Side-chain changes in a nanobody against a bacterial acyltransferase

Target acyltransferase: MNSVTIESDILLAVFVHITDHSHEYRKVGLPIRIQSVFSKGPVVIKKGAWLAFGCHVLSGVTVGEYSVVAANSVVTKDVPPYSVVAGNPAHIVSAYDFEEKCWKRVEKSAKG

Starting nanobody: EVQLVESGGGLVQAGGSLRLSCVASGIDIGTSYMAWYRQPPGNERDWVATIWRSSPLYADSVKGRFTVSRDNAKNTLYLQMNSLEPEDTATYYCWDAVDDIWGQGTLVTVSS

Structure prediction before any mutation:
């Protein structure tokens, strides 16, 4: 069994679910219930993060310091510090701009 | 498709310097949320630095020693690492947080 680490100054709202493991399902033709349990690694919630109402954090995820997981989001990948993620699966929607001292929307990457 | 390729890692004596490069294709790094992470041997990956818009941000453990920057004309992200210590030994990864694309990593070994 893996672990869940929660650092200081965390705000956890109601119905937040954090799990450090999952059930294997990827072998087509084999009933899921007989496939093994696996984990992508431990879960770490860094200092100052806010996990809002009803969100889920899956195995192997680090939620960065002072980040926000929006309500009802499902976090399947790391959350960078000072950012907001939302959705299922969650994606970065805004981040703090330290020069302008405000939160700004994070746009989809332009093709280079 | 989006690809990130790190280079510049190697063996260096404590107190030394290295510059890591991350060459991107398929995206314009100037418009994305770019980060450096590192994974020490046998440990979880740790956030090192981000650069988004005009604002670099650093983990406390590297602040003052590491500098993140980018050259938009070359579509390349850099990590200048000075005053290296043995605890900086890790595989360093560049990450496009918007597209959730990781590079393959470049190994940095700092010997005492």
């Amino acid at each position: 069994m893996n672990s869940v680490t929660i650092e200081s100054d965390i705000l956890l709202a109601v119905f937040v679910h954090i799990t450090d493991h999952s059930h294997e399902y990827r072998k087509v033709g084999l009933p899921i219930r007989i496939q093994s349990v696996f984990s992508k690694g431990p879960v770490v919630i860094k200092k100052g993060a806010w996990l809002a109402f009803g969100c889920h954090v899956l195995s192997g995820v680090t939620v960065g310091e002072y980040s926000v997981v929006a309500a009802n989001s499902v976090v399947t990948k790391d959350v960078p510090p000072y950012s907001v993620v939302a959705g299922n699966p969650a994606h970065i929607v805004s981040a703090y701009d330290f020069e302008e001292k405000c939160w700004k929307r994070v746009e989809k990457s332009a093709k280079g | 498709e989006v690809q990130l390729v790190e280079s510049g890692g190697g063996l260096v004596q404590a107190g030394g310097s290295l510059r890591l490069s991350c060459v991107a294709s398929g995206i314009d790094i100037g418009t994305s949320y770019m980060a450096w992470y590192r994974q020490p041997p046998g440990n979880e990956r740790d956030w090192v630095a981000t650069i988004w818009r005009s604002s670099p941000l650093y983990a406390d453990s590297v602040k003052g020693r590491f500098t993140v920057s980018r050259d938009n004309a070359k579509n390349t992200l850099y990590l200048q690492m000075n005053s290296l210590e043995p605890e900086d030994t890790a595989t360093y990864y560049c990450w496009d947080a918007v597209d959730d694309i990781w590079g393959q990593g470049t190994l940095v070994t700092v010997s005492s």

The site covers the target's C-terminal region. It includes a nonpolar patch (Pro80, Ile92, Ala95, Val106), an acidic stretch (Asp97, Glu99, Glu100) near Lys104, and a tail running from Lys108 to Gly112. Numbering is sequential along each chain and follows no antibody scheme. All structures and binding outcomes here are computed, not measured. Each variant is made from the baseline, the best design so far, and compared with it.

The first variant has aspartate in place of Arg53 in CDR2 and isoleucine in place of Trp95 in CDR3: predicted binding deteriorates. Arg53 forms salt bridges with target Asp97 and Glu100, whereas aspartate pairs with target Lys104 but puts a negative charge beside Asp97. Isoleucine loses the tryptophan's packing against target Asp78 and Pro80. Either loss could be responsible.

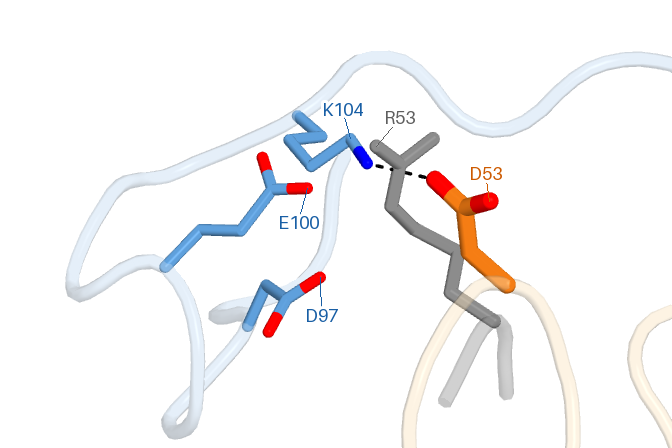
Aspartate in place of Arg53, with the old side chain gray, the new one orange, and target Asp97, Glu100 and Lys104 blue. Only one of the repeated predictions is pictured each time, with dashes for its possible hydrogen bonds; the text counts only contacts that most of the models share.

With valine in place of both Tyr33 in CDR1 and Trp52 in CDR2, the nanobody is expected to bind far worse. Between them, the two rings cover the target's nonpolar patch and reach its Lys104 and Arg105. The variant has no reliable modelled pose, perhaps because valines are too short to span that surface.

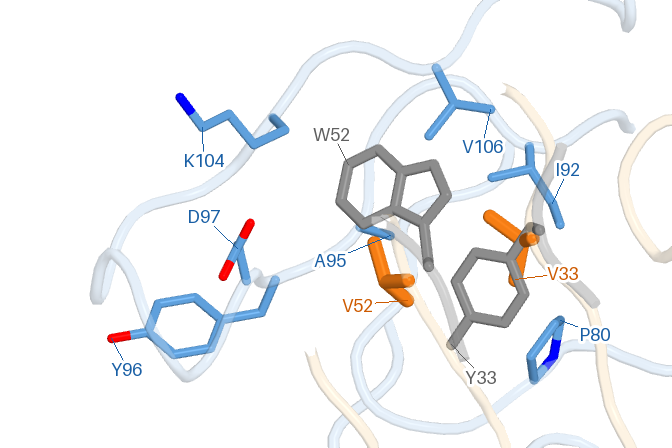
Valines in place of Tyr33 and Trp52, with target Pro80, Ile92, Ala95, Lys104 and Val106.

Relative to the baseline, a CDR2 with aspartate in place of Trp52, lysine in place of Ser54 and isoleucine in place of Leu57 gives much weaker predicted binding. Originally, Ser54 hydrogen-bonds to target Glu99 and Leu57 rests on target Tyr82 and Phe98. The new contacts cannot be resolved, though trading the broad Trp52 ring for a small charged group is a plausible cause.

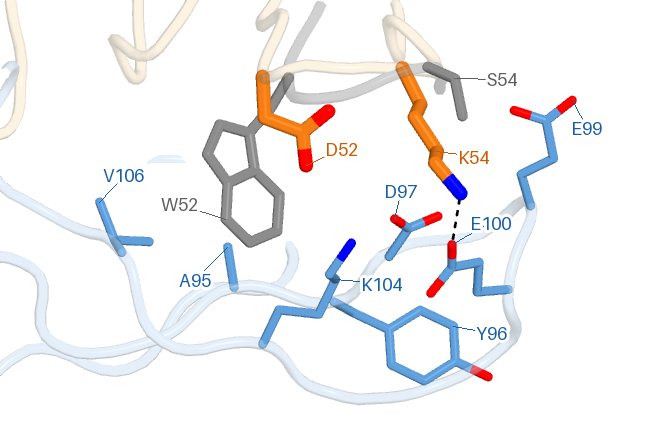
Aspartate in place of Trp52 and lysine in place of Ser54, with target Ala95, Glu99, Lys104 and Val106.

In CDR1, serine in place of Thr31 and threonine in place of Ser32 help predicted binding. Ser31 keeps both the packing on target Ala110 and the hydrogen bond to its backbone, while Thr32 packs against target Ser109 instead of hydrogen-bonding to it. Elsewhere, a hydrogen bond to target Phe98 and packing on target Lys108 disappear, so the contacts do not explain the gain. This variant becomes the baseline.

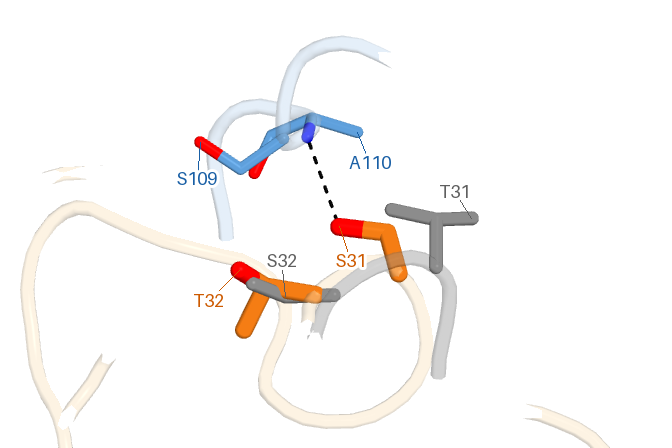
Serine in place of Thr31 and threonine in place of Ser32, with target Ser109 and Ala110.

Valine in place of Ile27 in CDR1, with glycine in place of Ser54 and isoleucine in place of Leu57, pushes modelled binding upward. Position 27 still only grazes the target's tail, and Ile57 keeps target Phe98 while leaving Tyr82. Gly54 gives up the hydrogen bond to target Glu99, but the backbone of binder Ser55 gains one, possibly because glycine lets the loop adjust. Binder Val98 regains target Lys108, and binder Asp100 forms a salt bridge with target Lys77. All three changes are carried forward.

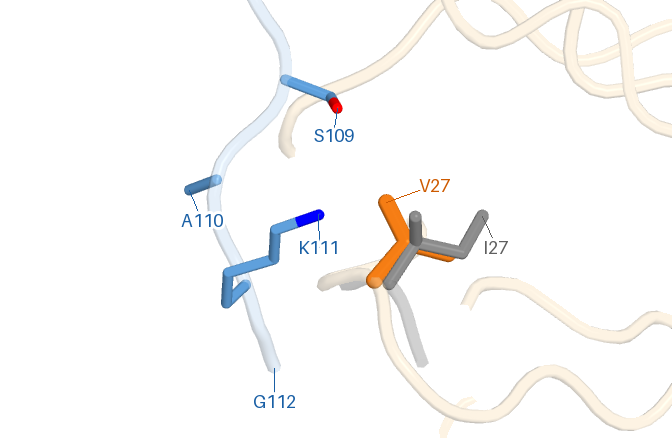
Valine in place of Ile27, with target Ser109, Ala110, Lys111 and Gly112.

Next come tyrosine in place of Val27, tryptophan in place of Arg53 and, in CDR3, methionine in place of Val98: computed binding deteriorates sharply. Tryptophan cannot make the arginine's salt bridges, and methionine may disturb the packing on target Lys108. Without a trustworthy pose, both explanations remain guesses.

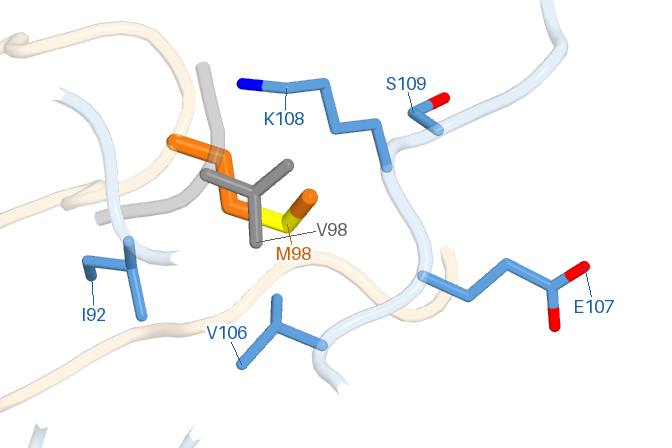
Methionine in place of Val98, with target Ile92, Val106, Glu107, Lys108 and Ser109.

With aspartate in place of Gly26, tryptophan in place of Val27 and glutamine in place of Arg53, the nanobody is predicted to bind far worse. Asp26 finds no lasting partner, while Trp27 lies against target Lys111. Gln53 hydrogen-bonds to target Lys104, but the salt bridges are gone. Binder Asp28 and Ser31 also lose their hydrogen bonds to target Ala110, so both CDR1 and CDR2 may share the cost.

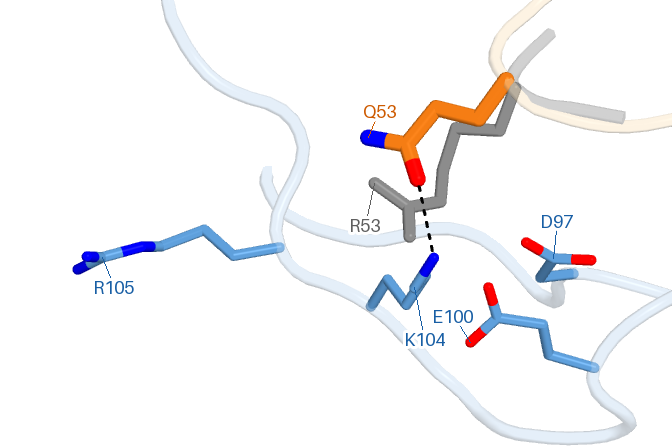
Glutamine in place of Arg53, with target Asp97, Glu100, Lys104 and Arg105.

Against the baseline, a variant with histidine in place of Val27, arginine in place of Asp28 and tryptophan in place of Asp100 is expected to bind much more weakly. Asp28 had made a backbone-to-backbone hydrogen bond with target Ala110, and Asp100 in CDR3 had paired with target Lys77. No dependable pose emerges, but removing two acids and adding arginine may suit this lysine-rich surface poorly.

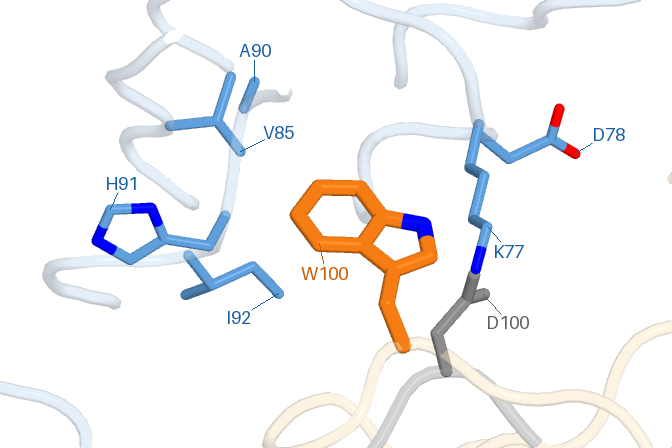
Tryptophan in place of Asp100, with target Lys77, Asp78, Ala90 and His91.

Threonine in place of Asp28 and valine in place of Tyr33 greatly hinder predicted binding. Thr28 retains the backbone hydrogen bond to target Ala110 but not the packing. Val33 touches target Val106 and abandons Pro80, Ile92 and Ala95, which suggests that the patch needs the reach of a ring.

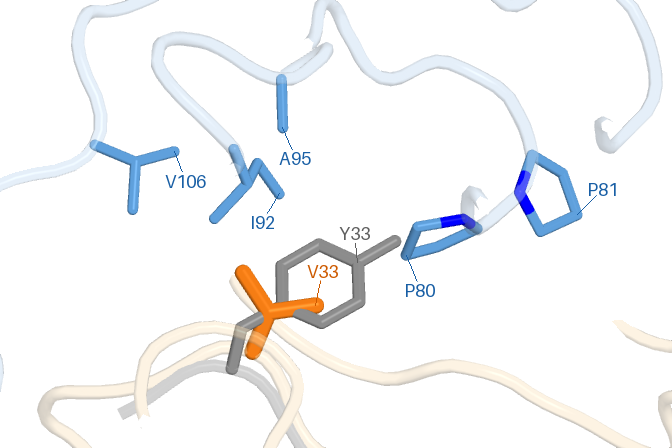
Valine in place of Tyr33, with target Pro80, Ile92, Ala95 and Val106.

Isoleucine in place of Pro56 in CDR2 and valine in place of Ala97 in CDR3 push computed binding upward. Neither residue at 56 makes a lasting target contact. Alanine hardly reaches target Pro80 and Ile92, whereas valine packs against both, and binder Tyr33 adds target Val106. Better filling of the nonpolar patch probably outweighs the hydrogen bonds lost between binder Ser55 and target Glu99, although Ile56 could contribute indirectly. Both changes join the baseline.

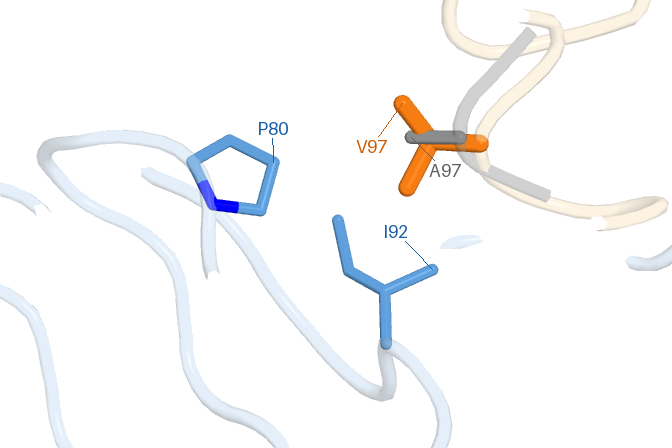
Valine in place of Ala97, with target Pro80 and Ile92.

The next variant has glutamine in place of Ser31 and tryptophan in place of Tyr33: predicted binding falls steeply. Trp33 keeps the tyrosine's partners and adds target Ser83. However, Gln31 loses contact with the tail, and binder Asp28 lets go of target Ala110. The wider ring apparently cannot make up for that loss, and may itself shift the loop.

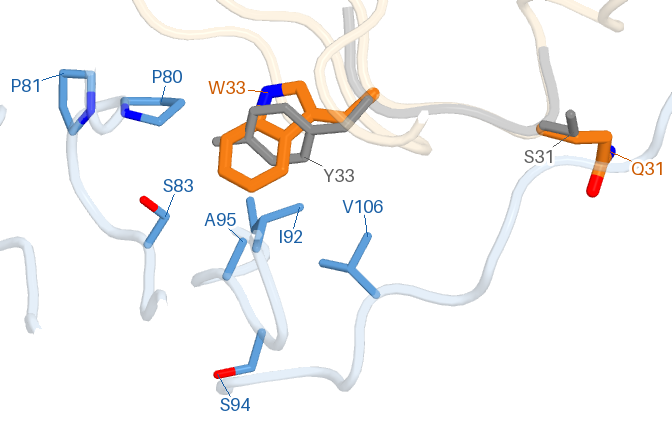
Tryptophan in place of Tyr33 and glutamine in place of Ser31, with target Pro80, Ser83, Ile92, Ala95 and Val106.

With isoleucine in place of Trp95 and tryptophan in place of Asp100, the nanobody is expected to bind worse. Trp100 lies against target Lys77 and Asp78, but Ile95 again makes no lasting contact, and binder Ser31 separates from the tail. Both variants with Ile95 lose the contacts at position 31, hinting that Trp95 helps set the overall pose.

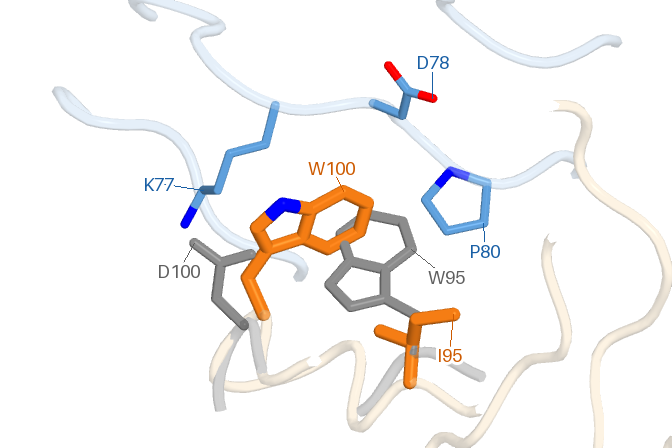
Tryptophan in place of Asp100 and isoleucine in place of Trp95, with target Lys77, Asp78 and Pro80.

Relative to the baseline, tyrosine in place of Ser31 and isoleucine in place of Arg53 give weaker modelled binding. Tyr31 does not engage the tail, and binder Asp28 loses target Ala110. Ile53 merely brushes target Asp97 and Lys104 and has no charge for salt bridges. As with glutamine, a large side chain at 31 seems to fit poorly.

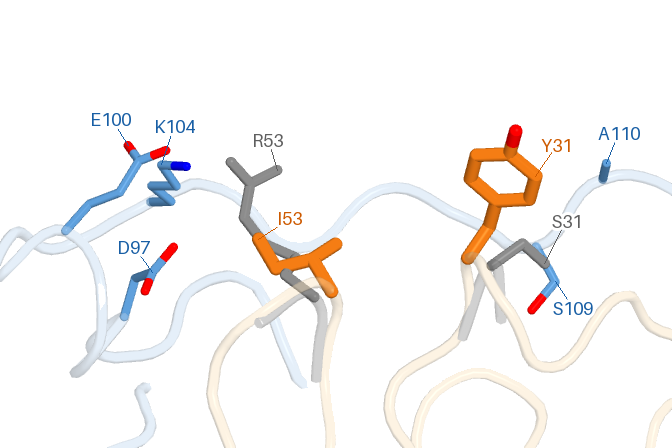
Isoleucine in place of Arg53 and tyrosine in place of Ser31, with target Asp97, Glu100, Lys104, Ser109 and Ala110.

Tyrosine in place of Ser55 and alanine in place of Val98 strongly hinder computed binding. Tyr55 still rests on target Phe98 but loses the hydrogen bond to its backbone and the packing on target Asp97. Ala98 scarcely reaches target Lys108. Binder Asp28 also loses target Ala110, and new contacts with target Ser109 appear not to compensate.

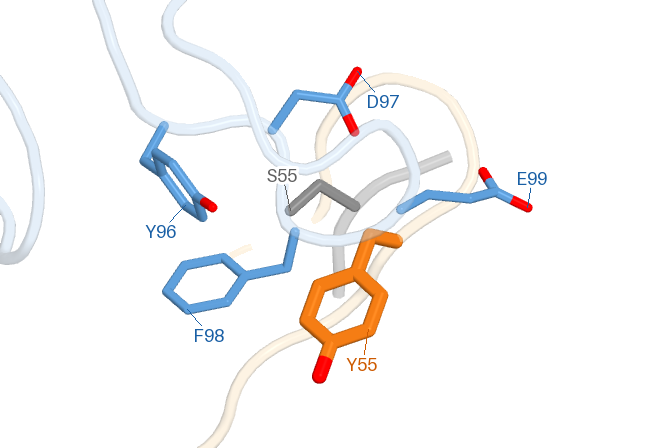
Tyrosine in place of Ser55, with target Tyr96, Asp97, Phe98 and Glu99.

Arginine in place of Gly54, tyrosine in place of Trp95 and glutamine in place of Asp100 leave predicted binding about where it was. Arg54 forms a salt bridge with target Glu99, and Gln100 stays on target Lys77 while hydrogen-bonding to the backbone of target Ala90. Tyr95 only skims the target, so gains and losses may cancel. The baseline is unchanged.

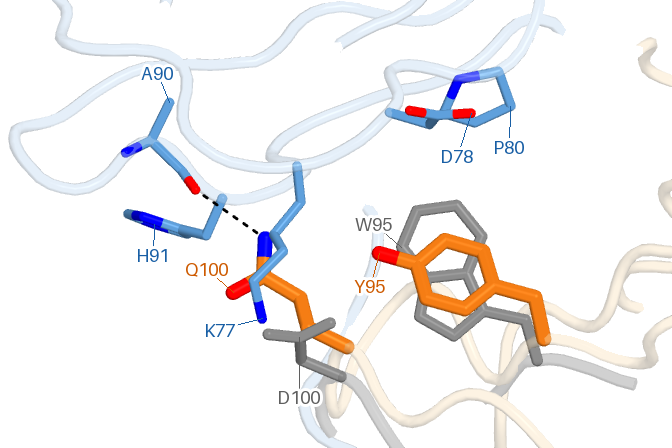
Glutamine in place of Asp100 and tyrosine in place of Trp95, with target Lys77, Asp78, Pro80 and Ala90.

Another variant puts asparagine in place of Asp28, tryptophan in place of Ile57 and phenylalanine in place of Val97: modelled binding deteriorates greatly. Trp57 adds target Tyr82 and Phe97 adds target Val79 and Val85, but Asn28 loses target Ala110. The rings may displace the binder, or the lost tail contact may dominate.

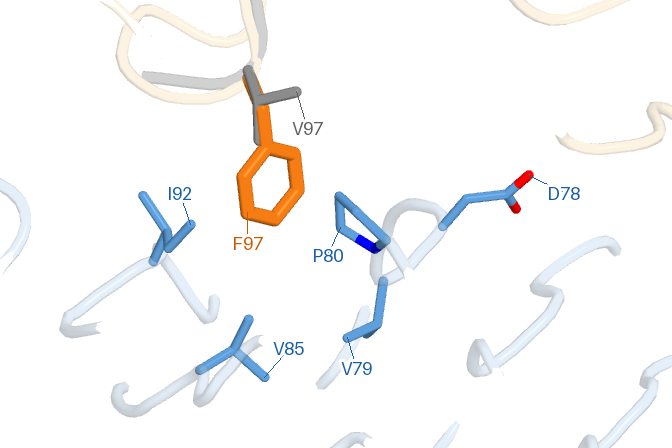
Phenylalanine in place of Val97, with target Val79, Pro80, Val85 and Ile92.

With tryptophan in place of Val27 and histidine in place of Arg53, the nanobody is predicted to bind worse. Trp27 only grazes target Ser109, and binder Asp28 again loses target Ala110. His53 keeps none of the arginine's contacts, probably because it is shorter and mostly uncharged.

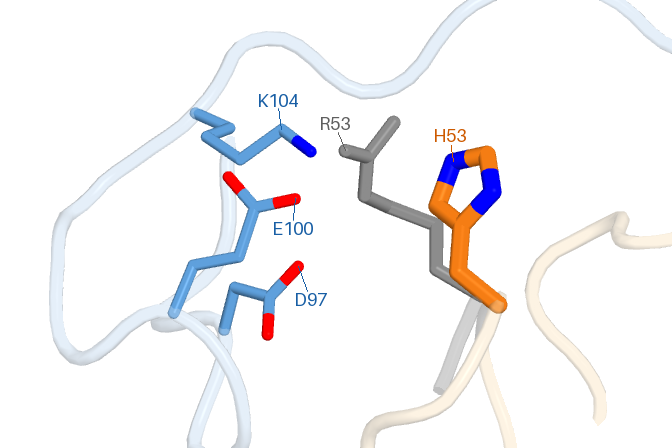
Histidine in place of Arg53, with target Asp97, Glu100 and Lys104.

The best design carries Val27, Ser31, Thr32, Gly54, Ile56, Ile57 and Val97. It is predicted to bind far better than the starting nanobody, and its interface is modelled with confidence.

Final nanobody: EVQLVESGGGLVQAGGSLRLSCVASGVDIGSTYMAWYRQPPGNERDWVATIWRGSIIYADSVKGRFTVSRDNAKNTLYLQMNSLEPEDTATYYCWDVVDDIWGQGTLVTVSS

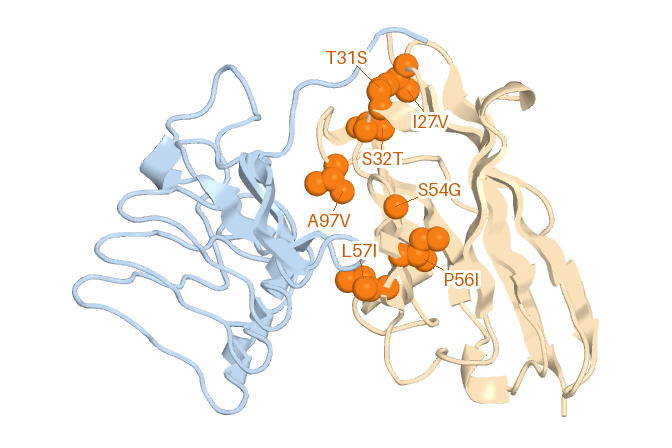
The final complex, with the target pale blue, the binder pale orange and the side chains that differ from the start as orange spheres.

The predictions favor a binder that covers the target's nonpolar patch with Tyr33, Trp52 and Trp95, filled out by a modest hydrophobic side chain such as Val97. Along the target's acidic stretch they favor the long, positive Arg53 for salt bridges and the small Ser55 for a hydrogen bond to the target's backbone, with Ile57 against target Phe98. At the tail they favor Asp28 and a small hydroxyl side chain at 31, both holding target Ala110, with Val98 against target Lys108.

Every variant combines changes, so these preferences are inferences. On that footing, the predictions argue against replacing the binder's three aromatic residues with small side chains, removing the positive charge at 53, or adding bulk at 27, 31 or 55. Extra contacts from larger rings do not pay off in the variants that also loosen CDR1's hold on the target's tail.